User: The target is cyclic phosphodiesterase from Mesangiospermae.

Target sequence: MADQEDVYSVWALPPPEVSDRIKALTATLRSEFGGPQFDPHITVVGAIRLTRESATRYLRTASESLSPYAARVAAVARGFFYQCVYLLIEPTPEVLEAGAHCSKHFGYEAPTPYMPHLSLLYGDLTEEEKEKARKRVEELDAGLVGLAFKVSSIGLFKTDTEDKSLKSWEKIEICDLK

Starting minibinder sequence: MKKLTKIEQREYMFAFSQVYEGLIEFKLSEEDKEEVLDLIKNIDKYTVEEIEEALEKFKKIIKNN

The predicted pose of the binder on its target:
């Protein structure tokens, strides 16, 4: 019970004004294309099995030694599976170092290279529907590509994903960066 | 035998990362996981045709589960 392990993810969070802007966009996409609701985030540590006590301790120590950093939207892209449309985040040294920093603190060795992105739409869409959605993002918010913002917090989320509705995703703790 | 541009390499690496997550989610074979990791790590050594063929293969595998 107290030693139970769950699956967690660590997310870099956009500031409130950017988050609200993206939520408005994703709400429109959901109304037109379907899919589950989820909050804007950039994953920095992917799914890792830990006890809650360890995960929260690692989140706190990681946040104490990481400073706020800049992120920039490089493009709107299509995915191949349930992540239908997403924002590519420019993989600057700062962004890559933040990911590596968090991974080290969590003892996480990513199986794949870190590819920072912010998902906009999940669903079971055809390639044509995904392209329509991608173009729709550019229509709804032409200023999104090139948008820069500061990441000032990271969060720990329980993300056991056997429920494809994403309703089981749970915010555990948010820490401000120093 | 066309090679991937650097931009295409990044996009396909991300696509195969999504494949990898799907293989884990559906608890699919270790052999498929190893193949996908090889594609990601060695993306610059593959042709466009090889990459597209691999994506179609794994799209079917994930979708059928």
């Amino acid at each position: 019970m107290a030693d139970q392990e769950d699956v967690y993810s660590v997310w870099a969070l956009p500031p409130p004004e950017v988050s609200d802007r993206i939520k408005a966009l994703t709400a429109t996409l959901r109304s037109e294309f379907g899919g589950p609701q989820f909050d804007p985030h950039i994953t920095v540590v992917g799914a890792i099995r830990l006890t809650r006590e360890s995960a929260t301790r690692y989140l706190r120590t990681a946040s104490e030694s990481l400073s706020p950093y800049a992120a920039r939207v490089a493009a709107v892209a299509r995915g191949f599976f349930y992540q239908c449309v997403y924002l590519l985040i420019e993989p600057t040294p700062e962004v890559l170092e933040a990911g590596a920093h968090c991974s080290k603190h969590f003892g996480y060795e990513a199986p794949t290279p870190y590819m920072p992105h912010l998902s906009l739409l999940y669903g079971d869409l055809t390639e044509e529907e995904k392209e329509k959605a991608r173009k729709r993002v550019e229509e709804l918010d032409a200023g999104l590509v090139g948008l820069a913002f500061k990441v000032s917090s990271i969060g720990l989320f329980k993300t056991d994903t056997e429920d494809k509705s994403l309703k089981s995703w749970e915010k555990i703790e948010i820490c401000d960066l120093k | 035998m066309k090679k991937l541009t650097k931009i295409e390499q990044r996009e396909y690496m991300f696509a195969f990362s999504q494949v990898y997550e799907g293989l884990i989610e559906f608890k699919l074979s270790e052999e498929d996981k190893e193949e996908v990791l090889d594609l990601i790590k060695n993306i610059d050594k593959y042709t466009v045709e090889e990459i597209e063929e691999a994506l179609e293969k794994f799209k079917k595998i994930i979708k059928n589960n």

Reply: All structures and outcomes discussed here are computed predictions of the binding interface, not measurements.

User: The first candidate is R10→Y, in the binder's first helix. R10 has no contacts to cite, since the starting design cannot be placed reliably on the target. Does the variant retain, exceed or fall short of the starting design's predicted binding?

Reply: It far exceeds it in the prediction and becomes the running best. Y10 lies against the target's Y86, L88 and M115 and hydrogen-bonds to the backbone of M115 and P116. An aromatic ring probably suits this largely nonpolar patch better than a flexible, charged arginine.

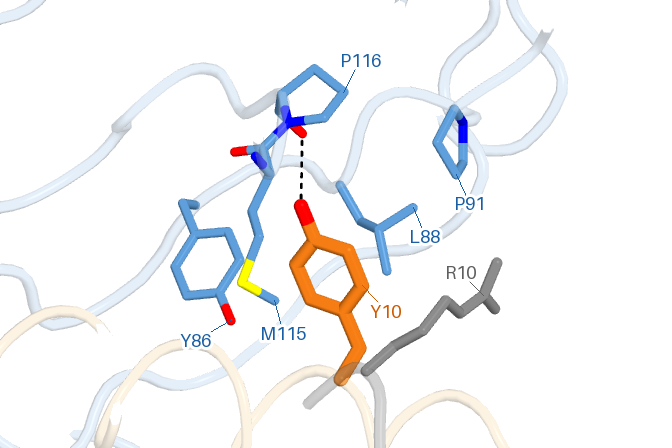
R10→Y beside the target's Y86, L88, P91, M115 and P116, with the old side chain gray, the new one orange and target residues blue. The close-ups each come from a single predicted structure, whose polar contacts are dashed; the text follows the consensus of the predictions, so the two can differ.

User: L37, in the binder's second helix, only grazes the target's P111 and T112. How would predicted binding shift with L37→V?

Reply: It would likely weaken, so L37 stays. Valine grazes the same residues, while the binder's Y10 trades the target's Y86 for P91. The shorter, β-branched side chain may support the helix bundle less well.

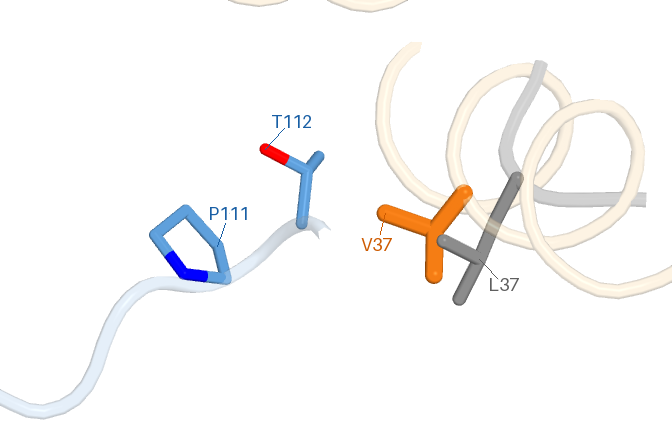
L37→V near the target's P111 and T112.

User: F14, in the binder's first helix, rests against the target's Q83, Y86, M115 and H117. Does F14→L leave predicted binding intact?

Reply: Yes, and it improves the prediction, so L14 is carried forward. Leucine keeps Y86, M115 and H117 but lets go of Q83. The binder's Y10 moves from Y86 to P91 and loses its backbone hydrogen bonds. Leucine may fit this site well enough to outweigh those losses.

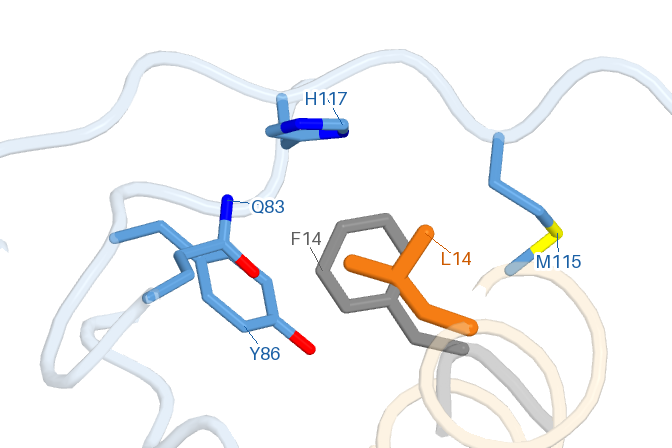
F14→L among the target's Q83, Y86, M115 and H117.

User: E56, in the binder's third helix, has no lasting contact with the target. Is the E56→K variant predicted to bind more tightly than the running best?

Reply: No, modelled binding is weaker, and E56 stays. Lysine makes no lasting contact either, but the binder's E21 loses its contact with the target's P111 and its hydrogen bond to T112. Any effect of the charge reversal seems indirect.

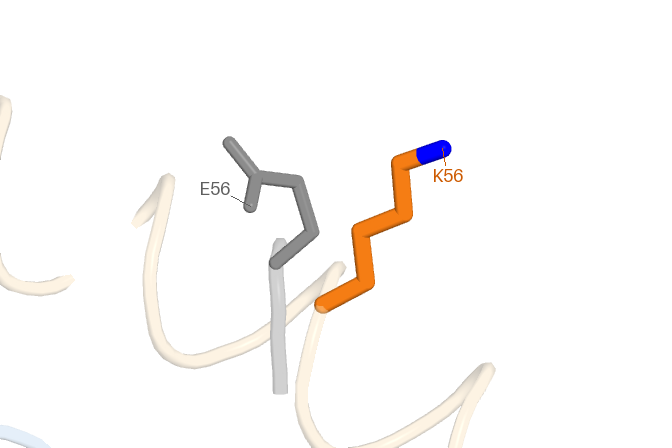
E56→K, with no target residue close enough to show.

User: Q18, in the binder's first helix, touches the target's F81 and hydrogen-bonds to Q83. How does Q18→E stack up against the running best on predicted binding?

Reply: Behind it, so Q18 stays. E18 is modelled against F80 and F81, hydrogen-bonding to their backbone instead of Q83. The binder's I7 gains the target's L88, but its E11 loses a hydrogen bond to R78's backbone, and its E21 leaves P111 and T112. In this design, the rearrangement may cost more than it returns.

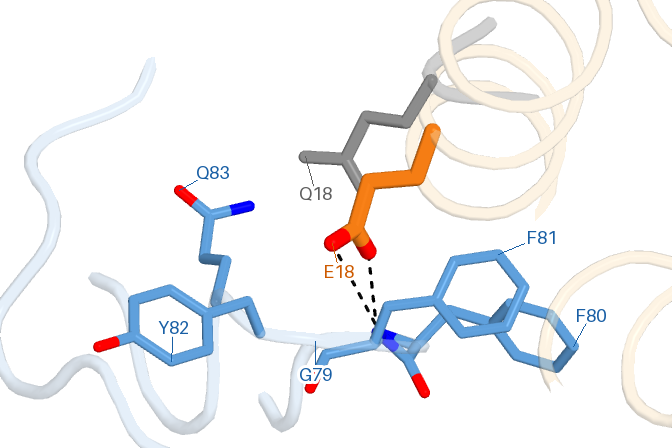
Q18→E beside the target's F80, F81 and Q83.

User: In the binder's first helix, E11 touches the target's A77 and hydrogen-bonds to R78's backbone, M13 meets M115, and V19 meets F81. Does E11→I + M13→I + V19→A weaken or strengthen predicted binding?

Reply: It strengthens it, and all three are carried forward. I11, I13 and A19 keep A77, M115 and F81 respectively, without the bond to R78. The binder's S17 gains a hydrogen bond to the target's T112, while its I7 leaves A75 and its E21 leaves P111 and T112. Compact nonpolar side chains plausibly suit these partners, but no single substitution can be credited.

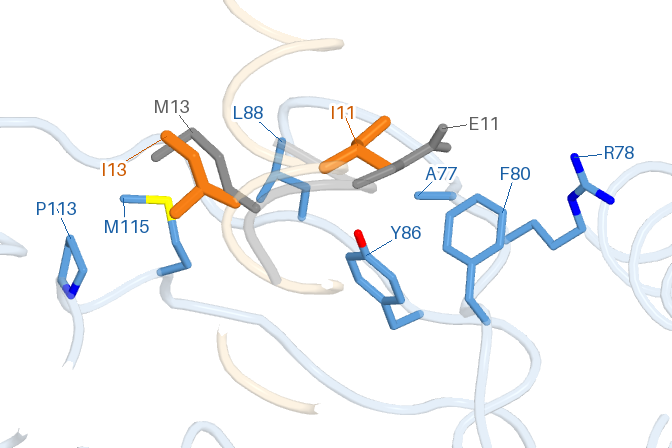
E11→I + M13→I near the target's A77, R78, P113 and M115.

User: Y12, in the binder's first helix, just brushes the target's F80. Does Y12→F retain, exceed or fall short of the running best's predicted binding?

Reply: It falls far short, and Y12 stays. F12 is modelled more fully against F80, the binder's I13 reaches the target's P113, and its I24 reaches Y82 and K164. These added contacts do not explain the drop, though the missing hydroxyl may matter to the binder's own structure.

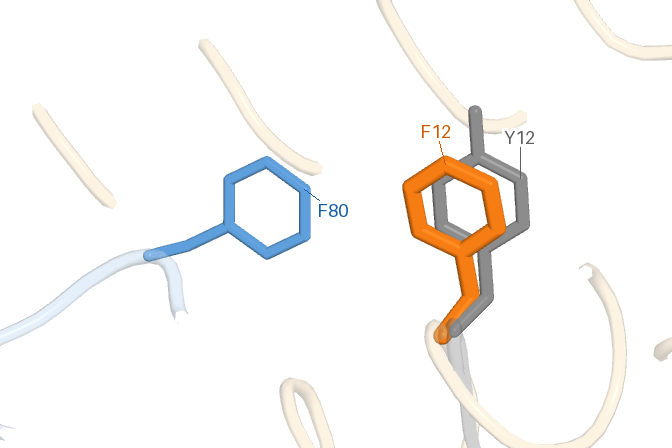
Y12→F next to the target's F80.

User: The binder's L14 meets the target's Y86, M115 and H117, its A15 meets F80, and its L37 skims P111 and T112. How would predicted binding shift with L14→V + A15→N + L37→Y?

Reply: It would likely weaken, so none is kept. V14 holds the same partners, and Y37 skims only P111. N15 touches G79, F80 and Y86 and hydrogen-bonds to Y86 and R78's backbone, while the binder's Q18 shifts its packing from F81 to Q83. Valine may underfill its site or asparagine may crowd the loop, but their effects cannot be separated.

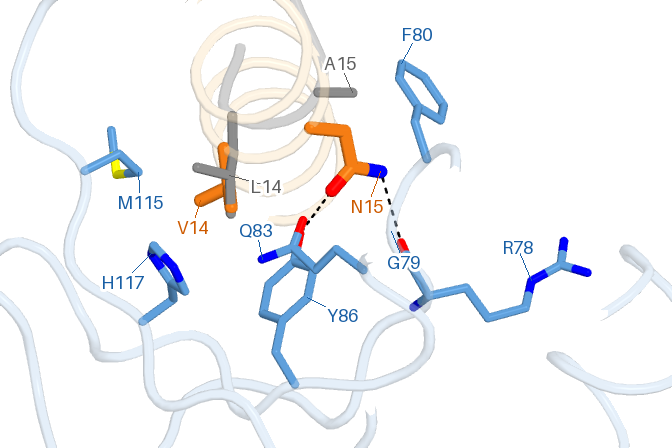
L14→V + A15→N near the target's R78, G79, F80, Y86, M115 and H117.

User: The binder's A15, in its first helix, sits against the target's loop residue F80. Does A15→D alone leave predicted binding intact?

Reply: No, it impairs modelled binding, and A15 stays. D15 touches F80 and hydrogen-bonds to its backbone. The binder's E56 reaches F80 and its K63 forms a salt bridge with the target's D124, but its I62 loses F81. A larger, charged side chain is probably hard to accommodate here.

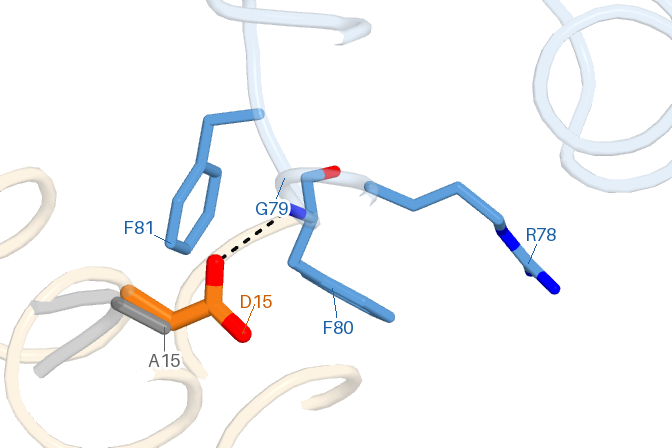
D15 replacing A15 beside the target's R78, G79, F80 and F81.

User: I24, in the binder's first helix, lightly touches the target's P111. Is the I24→L variant predicted to bind more tightly than the running best?

Reply: No, predicted binding is weaker, so I24 stays. Leucine has no lasting target contact. Isoleucine's shape may suit this edge better, although so faint a contact is a thin explanation.

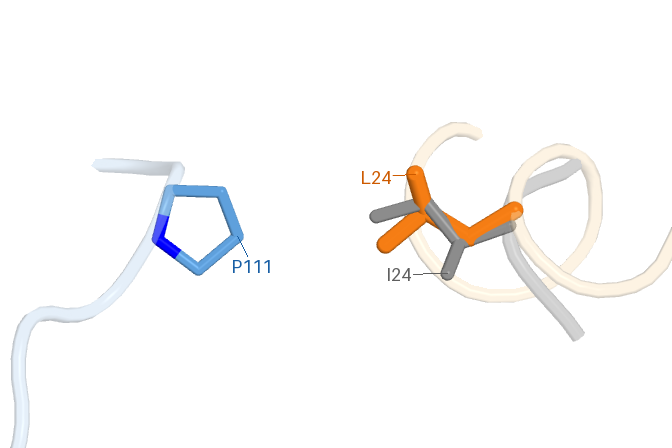
I24→L near the target's P111.

User: Back at the binder's A15, against the target's F80, how does A15→L stack up against the running best on predicted binding?

Reply: Far behind it, and alanine stays. L15 meets G79 and F80, but the modelled binder shifts position. Its Q18 and A19 lose the target's F81, while its I62 picks up F80. Since both charged and nonpolar replacements fare poorly, the likely problem is lack of room.

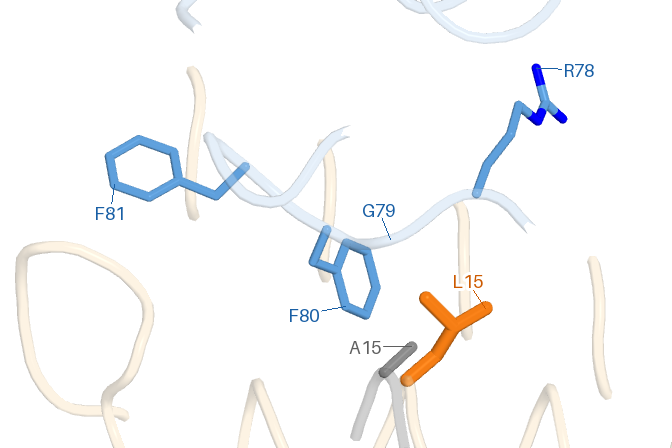
A15→L beside the target's G79, F80 and F81.

User: In the binder's first helix, A15 meets the target's F80, Y20 lies against P111 and T112, and I24 brushes P111. Does A15→P + Y20→F + I24→V weaken or strengthen predicted binding?

Reply: It weakens it greatly, and none is kept. The prediction no longer places the binder reliably, so there are no new contacts to describe. Proline is a plausible culprit because it disrupts a helix's backbone hydrogen bonding, but the other substitutions may contribute.

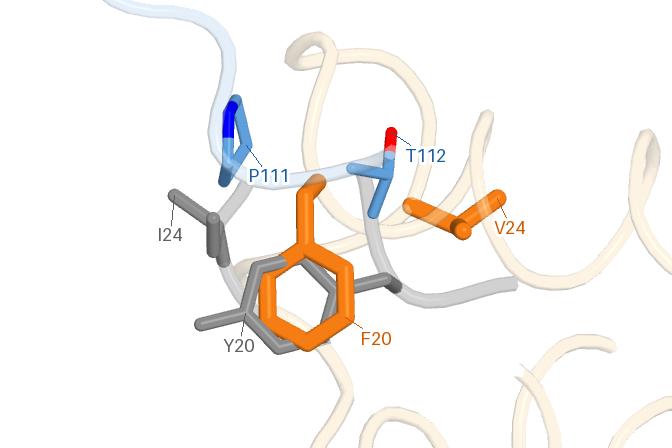
Y20→F + I24→V near the target's P111 and T112, with the variant overlaid on the earlier design's pose.

User: D38, in the binder's second helix, makes no consistent target contact. Does D38→E retain, exceed or fall short of the running best's predicted binding?

Reply: It exceeds it, and E38 is carried forward. Glutamate also stays clear of the target in the model, but the binder's I7 gains the target's L88 and its I13 gains P113. Glutamate favors helices more than aspartate does, so it may steady the bundle.

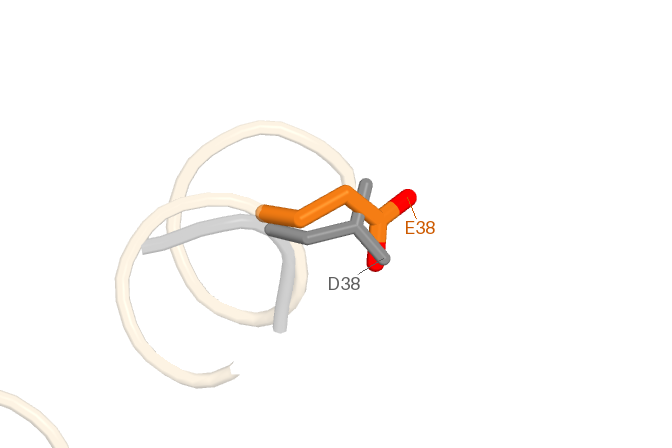
D38→E, with no target residue near enough to draw.

User: The binder's Q18 still touches the target's F81 and hydrogen-bonds to Q83. How would predicted binding shift with Q18→E in the present running best?

Reply: It would probably not shift, and Q18 stays. This time glutamate keeps both interactions, and the binder's L55 gains F81. The same substitution was unfavorable when it lost the bond to Q83, which suggests that its effect depends on the surrounding design.

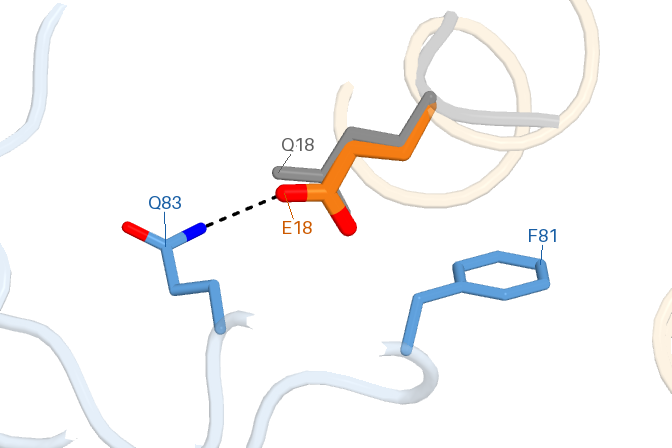
Q18→E beside the target's F81 and Q83.

User: I40, in the binder's second helix, rests against the target's T112 and P113. Does I40→R leave predicted binding intact?

Reply: No, it badly impairs modelled binding, so I40 stays. Arginine keeps only P113. The binder's I13 loses P113 and its I62 loses F81, although its E21 gains P111 and its E52 gains F80. A long, charged side chain probably disturbs the nonpolar packing along this loop.

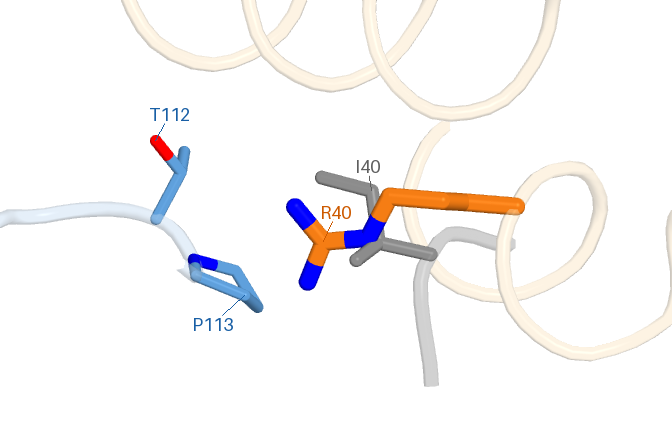
I40→R against the target's T112 and P113.

User: Which design is best overall, and what does this target want from a binder?

Reply: The best carries R10→Y + E11→I + M13→I + F14→L + V19→A + D38→E. Its interface is confidently modelled, and its predicted binding is far better than the start's.

Final sequence: MKKLTKIEQYIYILAFSQAYEGLIEFKLSEEDKEEVLELIKNIDKYTVEEIEEALEKFKKIIKNN

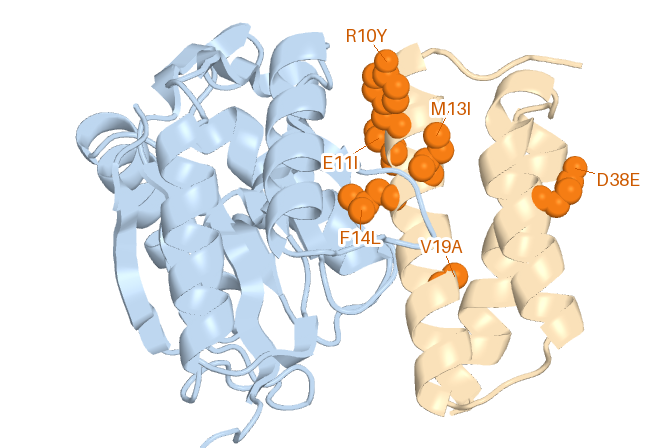
The final complex, with the target pale blue, the binder pale orange and side chains that differ from the start as orange spheres.

The predictions favor a largely nonpolar face on the binder's first helix. It needs an aromatic Y10 against the target's L88, P91 and M115, and prefers leucine to phenylalanine at 14, against Y86, M115 and H117. Isoleucines at 7, 11 and 13 cover the target's L88, A77, P113 and M115.

The target's F80–F81 loop is best met by a small A15 and a tyrosine at 12, supported by the binder's A19, L55 and I62. Along the target's P111–P113 loop, the binder's Y20 and a nonpolar I40 provide the packing. Modelled polar links run from the binder's S17 to T112, Q18 to Q83 and K59 to E127.

The predictions argue against bulk or charge at binder position 15, arginine at 40 and removing Y12's hydroxyl. Even at the margins, they favor keeping L37, I24 and E56 and using glutamate at 38, and they do not reward extra contacts or hydrogen bonds for their own sake.